# Mutating an antibody against a DUF5666 domain-containing protein

A loop proline sits at the heart of this site on a DUF5666 domain-containing protein from unclassified Acidobacteriota. Both chains of the starting antibody Fv rest against its ring, while charged target residues offer polar partners nearby.

Target sequence: MRGQLLALAMAVIGATTAAQAHHSFAAFYHESQSTSIEGQVVEFQFRAPHAMLLVSARTPEGRMETYAAEWANPRRLGNQGINKDTLKPGDTVVVTGSPGRTASEYKIHLKGIRRASDGWSWGGGRR

Starting antibody: VH: QITLKESGPTLVKPTQTLTLTCTFSGFSLSTPNFNVSWIRQPPGKALEWLALIYFGDNKYNNPSLKSRLTVTKDTSKNQVVLTMTNMDPVDTATYYCARTGNNNGFAYWGQGTLVTVSS VL: DIQMTQSPSSLSTSVGDRVTITCRASQGIGDFLAWYQQKPGKAPKLLIYEAKKLQSGVASRFSGSGSGTDFTFTISSLQPEDVATYFCQQSLEVPLTFGQGTKLEIK

Co-folded model of the target and the binder:
Amino acid sequence: MRGQLLALAMAVIGATTAAQAHHSFAAFYHESQSTSIEGQVVEFQFRAPHAMLLVSARTPEGRMETYAAEWANPRRLGNQGINKDTLKPGDTVVVTGSPGRTASEYKIHLKGIRRASDGWSWGGGRR
Amino acid sequence: QITLKESGPTLVKPTQTLTLTCTFSGFSLSTPNFNVSWIRQPPGKALEWLALIYFGDNKYNNPSLKSRLTVTKDTSKNQVVLTMTNMDPVDTATYYCARTGNNNGFAYWGQGTLVTVSS
Amino acid sequence: DIQMTQSPSSLSTSVGDRVTITCRASQGIGDFLAWYQQKPGKAPKLLIYEAKKLQSGVASRFSGSGSGTDFTFTISSLQPEDVATYFCQQSLEVPLTFGQGTKLEIK
């Protein structure tokens, strides 16, 4: 079975659909950079257009701030087994992703996450 | 207590630009938990979602109207502003601003403002 | 885009009757569906979220069921104050989309 040809066609269709449905991340995030935060989940907002994870974490300067980690659309996450109960307030997580262009907004484009209690993870490719 | 209120002109002429303001109380646009949409309803017709702005300046416009819509916020005034260019009589509608609650529904709505587009 | 289709367009029935309104999504939306009530000249009011969950402060005679593409909204015993237009909305993907509405009247 030549799944590679079908996968390429499916990837092109899926990528085109995703591009039509979302705002450009590069407009809001330094996509060539990577950073990590560690902290406690404040809230997990599982809704359109993208799921958002609020994390109380320490800045490099040592202050506690609430970061907003912008994830992916709920359909894509749901197809990967993530639902509104996957992350709960008080969970300790490490979030890896691209920092926001407006530093005072404490935002990150989530590209990887690990839950400390059991080691559950998503993405995590680029640490 | 969360409240929202729309303000702006009630009559515009074709081709003019509409500017509507949504003013909030009971929550701050500087917090990461806001999500505010503009939604319109032509008389006797279905609701149409226009745009949203959430967390900072993250925003989406309805693709069917994308080049005509601009959504901005003014955190110091607790306001979100919709600008819609090249108005046409088919754009006559009641315009609402609305916010999601802790879930996937619009739990908070402004009272709405009727905008008539006519010569 | 996900199209939402309601049935019926209008309904006239008696106080105390059971009311059923259906909503169909053109694609699967899981439980990402809300139901609203709208009275003339008023903003919509959220009744049901996540297909089945009752919004705080909403009477228990209102309920929702379904998942995926087919959803049902029910009023167990119609009251005079329930005269309104009811509509569904999918919240899974932008653009967020609404059903065309069902106008409910009392005979």

All structures and binding effects here are computed, and none has been measured. Numbering is sequential along each chain. Antibody residues are marked heavy or light, and each mutant is built from and compared with the working design, the best so far.

## Valine in place of heavy Tyr60

Valine in place of heavy Tyr60 leaves predicted affinity about the same. The CDR-H2 tyrosine lies against target His22, His23 and Pro49 and hydrogen-bonds to His23 and His50. Valine keeps only the proline contact, suggesting that the histidine contacts add little. Tyrosine stays.

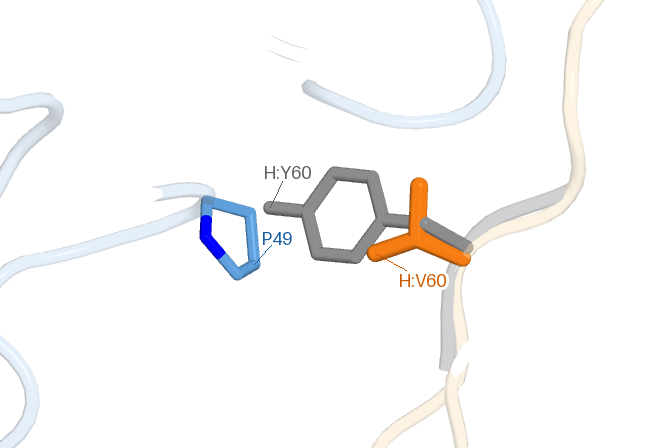
Valine (orange) in place of heavy Tyr60 (gray) beside target Pro49 (blue), with the earlier antibody laid onto the new pose. In every panel, a dashed line is a polar contact in that particular model; only those that persist from model to model count as bonds in the text.

## Tyrosine in place of light Leu92

With tyrosine in place of light Leu92, the modelled interface deteriorates sharply. The CDR-L3 leucine nestles against target Pro74 and Arg75. A larger ring may fit poorly there, but the mutant cannot be placed reliably, so its contacts are unknown.

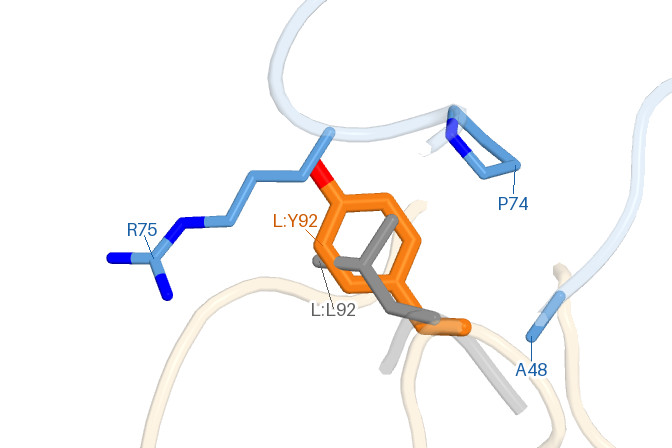
Tyrosine in place of light Leu92, with target Ala48, Pro74 and Arg75.

## Valine in place of heavy Thr100

Predicted affinity is higher with valine in place of heavy Thr100. This CDR-H3 threonine only grazes target Arg47, whereas valine settles against it. Exchanging a hydroxyl for a methyl preserves the branched shape and probably suits the arginine's hydrocarbon stem. The mutation joins the working design.

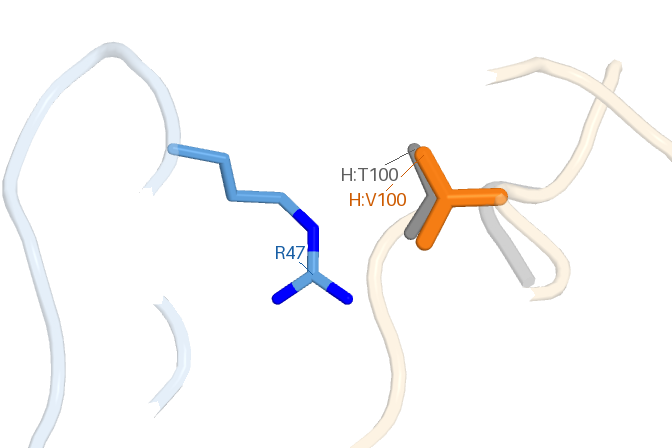
Valine in place of heavy Thr100, with target Arg47.

## Isoleucine in place of heavy Asn33, arginine in place of heavy Asn58

With isoleucine in place of heavy Asn33 and arginine in place of heavy Asn58, the modelled interface improves. In CDR-H1, isoleucine turns glancing contact with target Gln45 and Leu54 into packing. In CDR-H2, arginine replaces a hydrogen bond to target Glu70 with a salt bridge, and reaches target Phe28 and the backbone of His23 and Ser24. Either mutation could be responsible, and both are carried forward.

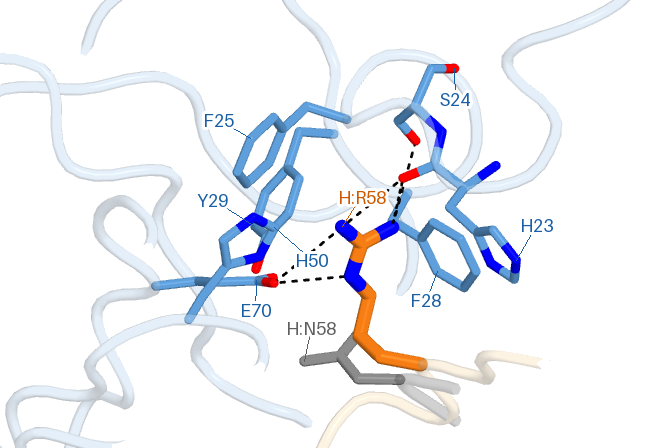
Arginine in place of heavy Asn58, with target residues including His23, Ser24, Phe28 and Glu70.

## Tryptophan in place of heavy Asn104

Tryptophan in place of heavy Asn104 lowers predicted affinity. The CDR-H3 asparagine touches target Arg47 and hydrogen-bonds to the backbone of Phe46. Tryptophan spreads across target Phe46, Arg47 and Lys84 but loses that bond, which the extra packing apparently cannot replace.

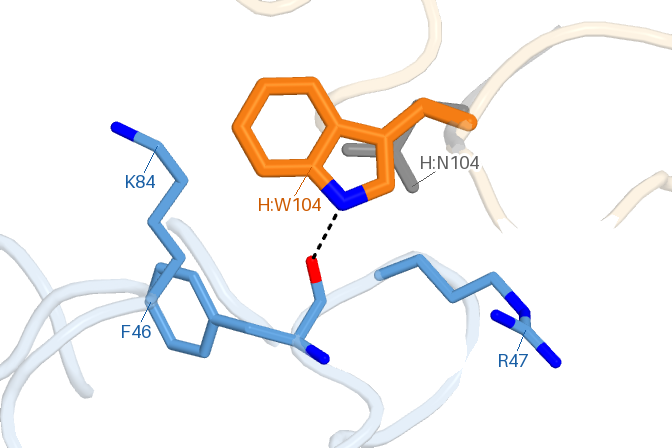
Tryptophan in place of heavy Asn104, with target Phe46, Arg47 and Lys84.

## Asparagine in place of heavy Ile33, glutamine in place of heavy Arg58

Given asparagine in place of heavy Ile33 and glutamine in place of heavy Arg58, the modelled interface deteriorates. Asparagine again only brushes target Gln45 and Leu54. Glutamine still meets target Phe28 and hydrogen-bonds to Tyr29 and Glu70, but being neutral, it forms no salt bridge. Heavy Tyr54 also loses its bond to target Glu70. The two effects cannot be separated, and neither mutation is kept.

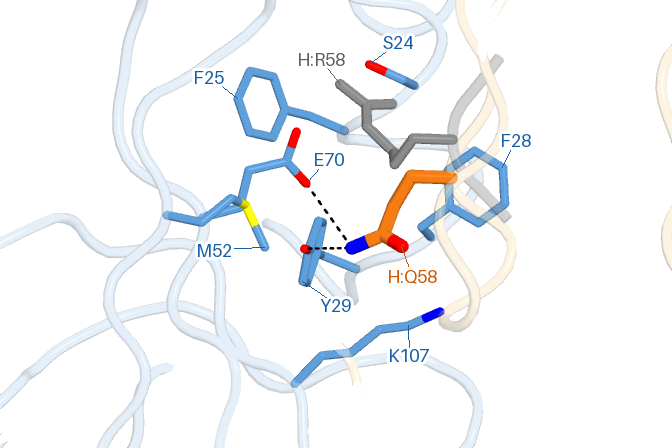
Glutamine in place of heavy Arg58, with target residues including Phe28, Tyr29 and Glu70.

## Tryptophans in place of light Glu93 and Val94

With tryptophans in place of light Glu93 and Val94, predicted affinity is much lower. In CDR-L3, the glutamate forms a salt bridge with target Arg75 and the valine touches target Pro49. Lost charge or added bulk could be to blame, but the mutant has no dependable pose to inspect.

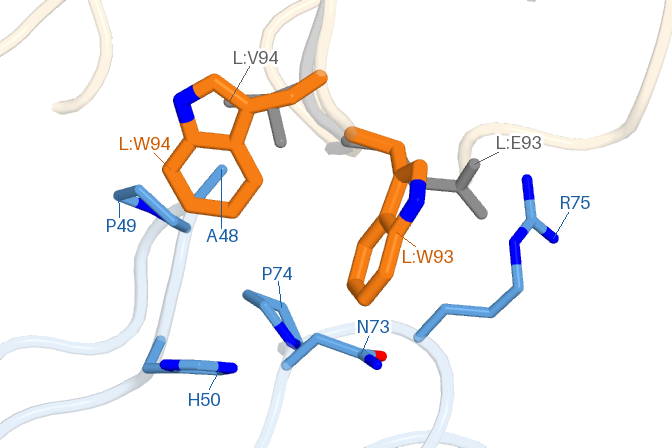
Tryptophans in place of light Glu93 and Val94, laid onto the earlier pose near target Pro49 and Arg75.

## Aspartate in place of heavy Tyr54

Aspartate in place of heavy Tyr54 makes the modelled interface deteriorate. The CDR-H2 tyrosine covers target Pro49 and hydrogen-bonds to Glu70, while aspartate holds no lasting contact. It is probably too short for either job, and its charge is a poor match for a glutamate.

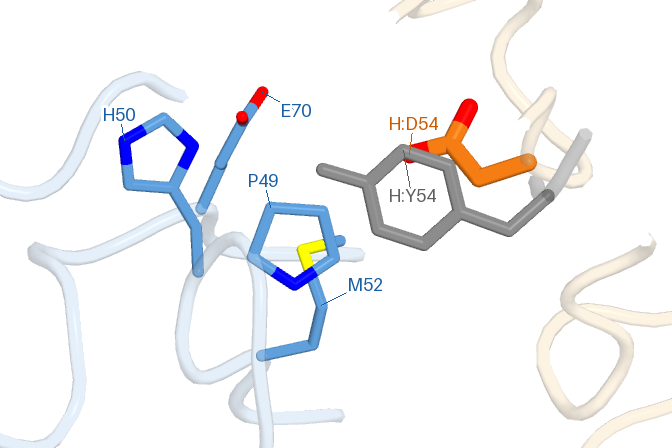
Aspartate in place of heavy Tyr54, with target Pro49, His50, Met52 and Glu70.

## Phenylalanine in place of heavy Pro32

Phenylalanine in place of heavy Pro32 hardly changes predicted affinity. The CDR-H1 proline has no consistent target contact in the working design, and phenylalanine reaches target Leu54, Thr66 and Ala68. The added contact brings no evident benefit, so proline stays.

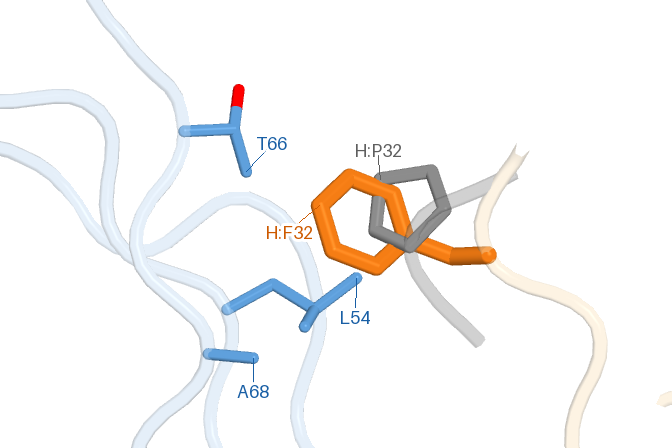
Phenylalanine in place of heavy Pro32, with target Leu54, Thr66 and Ala68.

## Tyrosine in place of light Leu92, revisited

When the updated working design receives tyrosine in place of light Leu92, predicted affinity is again far lower. Like leucine, tyrosine lies against target Pro74 and Arg75. However, that arginine loses its hydrogen bond to the light Gly28 backbone and its packing with light Glu93, suggesting that the ring disturbs its seating.

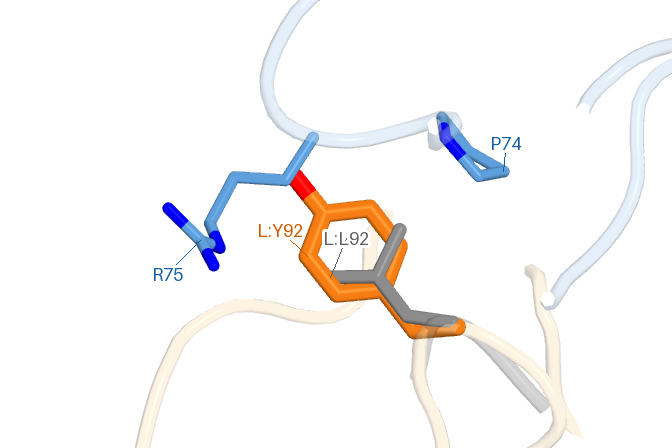
Tyrosine in place of light Leu92, with target Pro74 and Arg75.

## Alanine in place of heavy Leu29

Alanine in place of heavy Leu29 improves the modelled interface. Neither side chain at this CDR-H1 position steadily touches the target. Heavy Ile33 actually loses its packing, and heavy Gly101 its backbone bond to target Arg47. The contacts do not explain the gain, though the loop may settle differently. Alanine enters the working design.

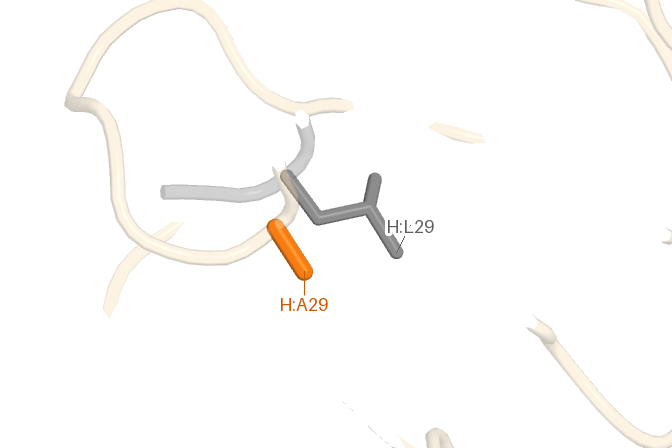
Alanine in place of heavy Leu29, with no target residue near enough to draw.

## Arginine in place of heavy Asn102

With arginine in place of heavy Asn102, predicted affinity holds roughly level. A faint contact between CDR-H3 and target Glu43 becomes a salt bridge. The cost of stripping water from the charges may cancel their attraction, and asparagine is retained.

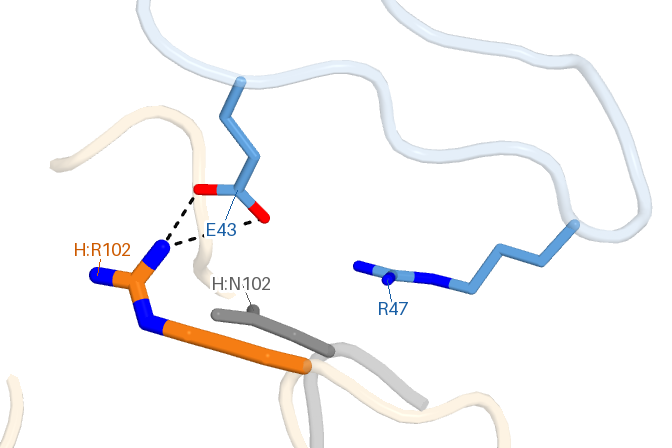
Arginine in place of heavy Asn102, with target Glu43 and Arg47.

## Serine in place of heavy Tyr54, aspartate in place of light Glu93

Combining serine in place of heavy Tyr54 with aspartate in place of light Glu93 gives much lower predicted affinity. Serine gives up the tyrosine's contacts with target Pro49, Met52 and Glu70. Aspartate preserves the salt bridge to target Arg75, but the light Gly28 backbone loses its bond to that arginine. Both shortened side chains may contribute.

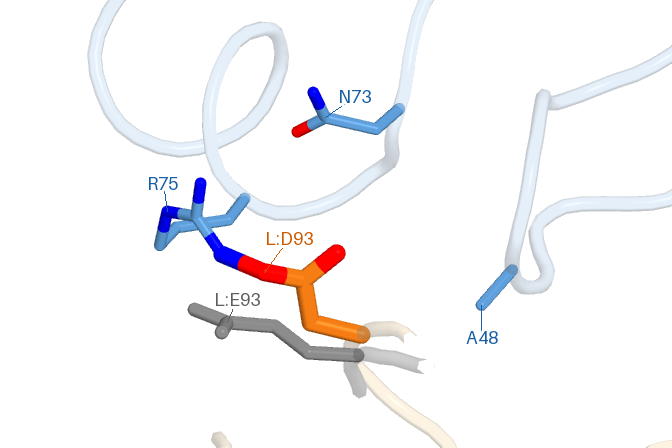
Aspartate in place of light Glu93, with target Ala48, Asn73 and Arg75.

## Tryptophan in place of heavy Pro32

With tryptophan in place of heavy Pro32, the modelled interface deteriorates. Proline now touches target Leu54, and tryptophan keeps that contact while adding Glu43. Since phenylalanine is tolerated in an earlier design, the larger ring may be awkward here, although the contacts show no clear cause.

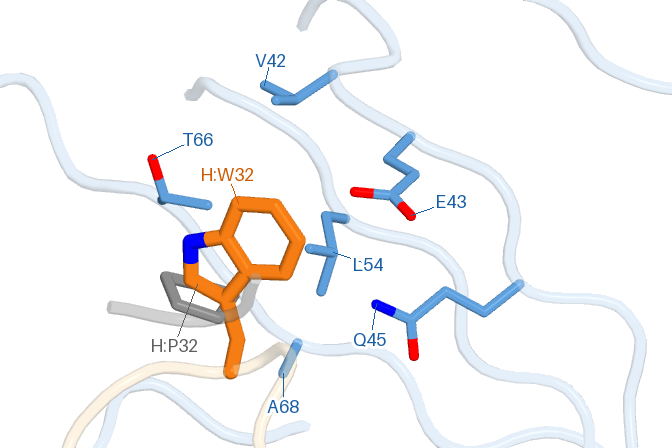
Tryptophan in place of heavy Pro32, with target residues including Glu43 and Leu54.

## Valines in place of heavy Asn104 and light Phe32

Valines in place of heavy Asn104 and light Phe32 lower predicted affinity. The heavy valine's side chain cannot hydrogen-bond to the target Phe46 backbone. The light valine, in CDR-L1, still meets target Phe46 but no longer reaches Pro74. New bonds from the antibody backbone to target Arg47 and Ala48 apparently fail to compensate, and each mutation's share is unknown.

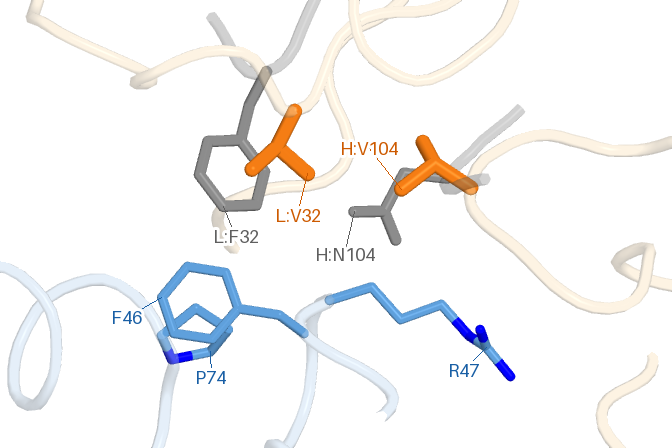
Valines in place of light Phe32 and heavy Asn104, with target Phe46, Arg47 and Pro74.

## The final design and what the target wants

The best design carries heavy Ala29, Ile33, Arg58 and Val100, with the light chain unchanged. Its predicted affinity is far higher than the starting antibody's, and its interface is modelled with confidence.

Final antibody: VH: QITLKESGPTLVKPTQTLTLTCTFSGFSASTPIFNVSWIRQPPGKALEWLALIYFGDRKYNNPSLKSRLTVTKDTSKNQVVLTMTNMDPVDTATYYCARVGNNNGFAYWGQGTLVTVSS VL: DIQMTQSPSSLSTSVGDRVTITCRASQGIGDFLAWYQQKPGKAPKLLIYEAKKLQSGVASRFSGSGSGTDFTFTISSLQPEDVATYFCQQSLEVPLTFGQGTKLEIK

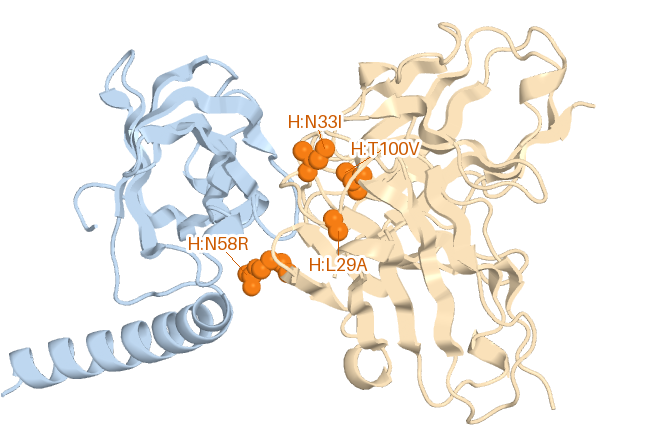
The final complex, with the target pale blue, the antibody pale orange and the mutated side chains as orange spheres.

Around target Pro49 and Glu70, the predictions favor tyrosine at heavy 54, which both packs and hydrogen-bonds, and a long, positive side chain at heavy 58, tested only alongside heavy Ile33. Near target Phe46 and Arg47, they favor a compact hydrogen-bonding residue at heavy 104 and a small hydrophobic one at heavy 100. They also prefer alanine to leucine at heavy 29, away from direct contact.

At target Pro74 and Arg75, the predictions favor leucine at light 92. Keeping light Phe32, Glu93 and Val94 is supported only by paired mutations. The changes to avoid are large rings at light 92 or heavy 104, tryptophan at heavy 32 and short polar residues at heavy 54. On this surface, extra contact alone does not reliably raise predicted affinity.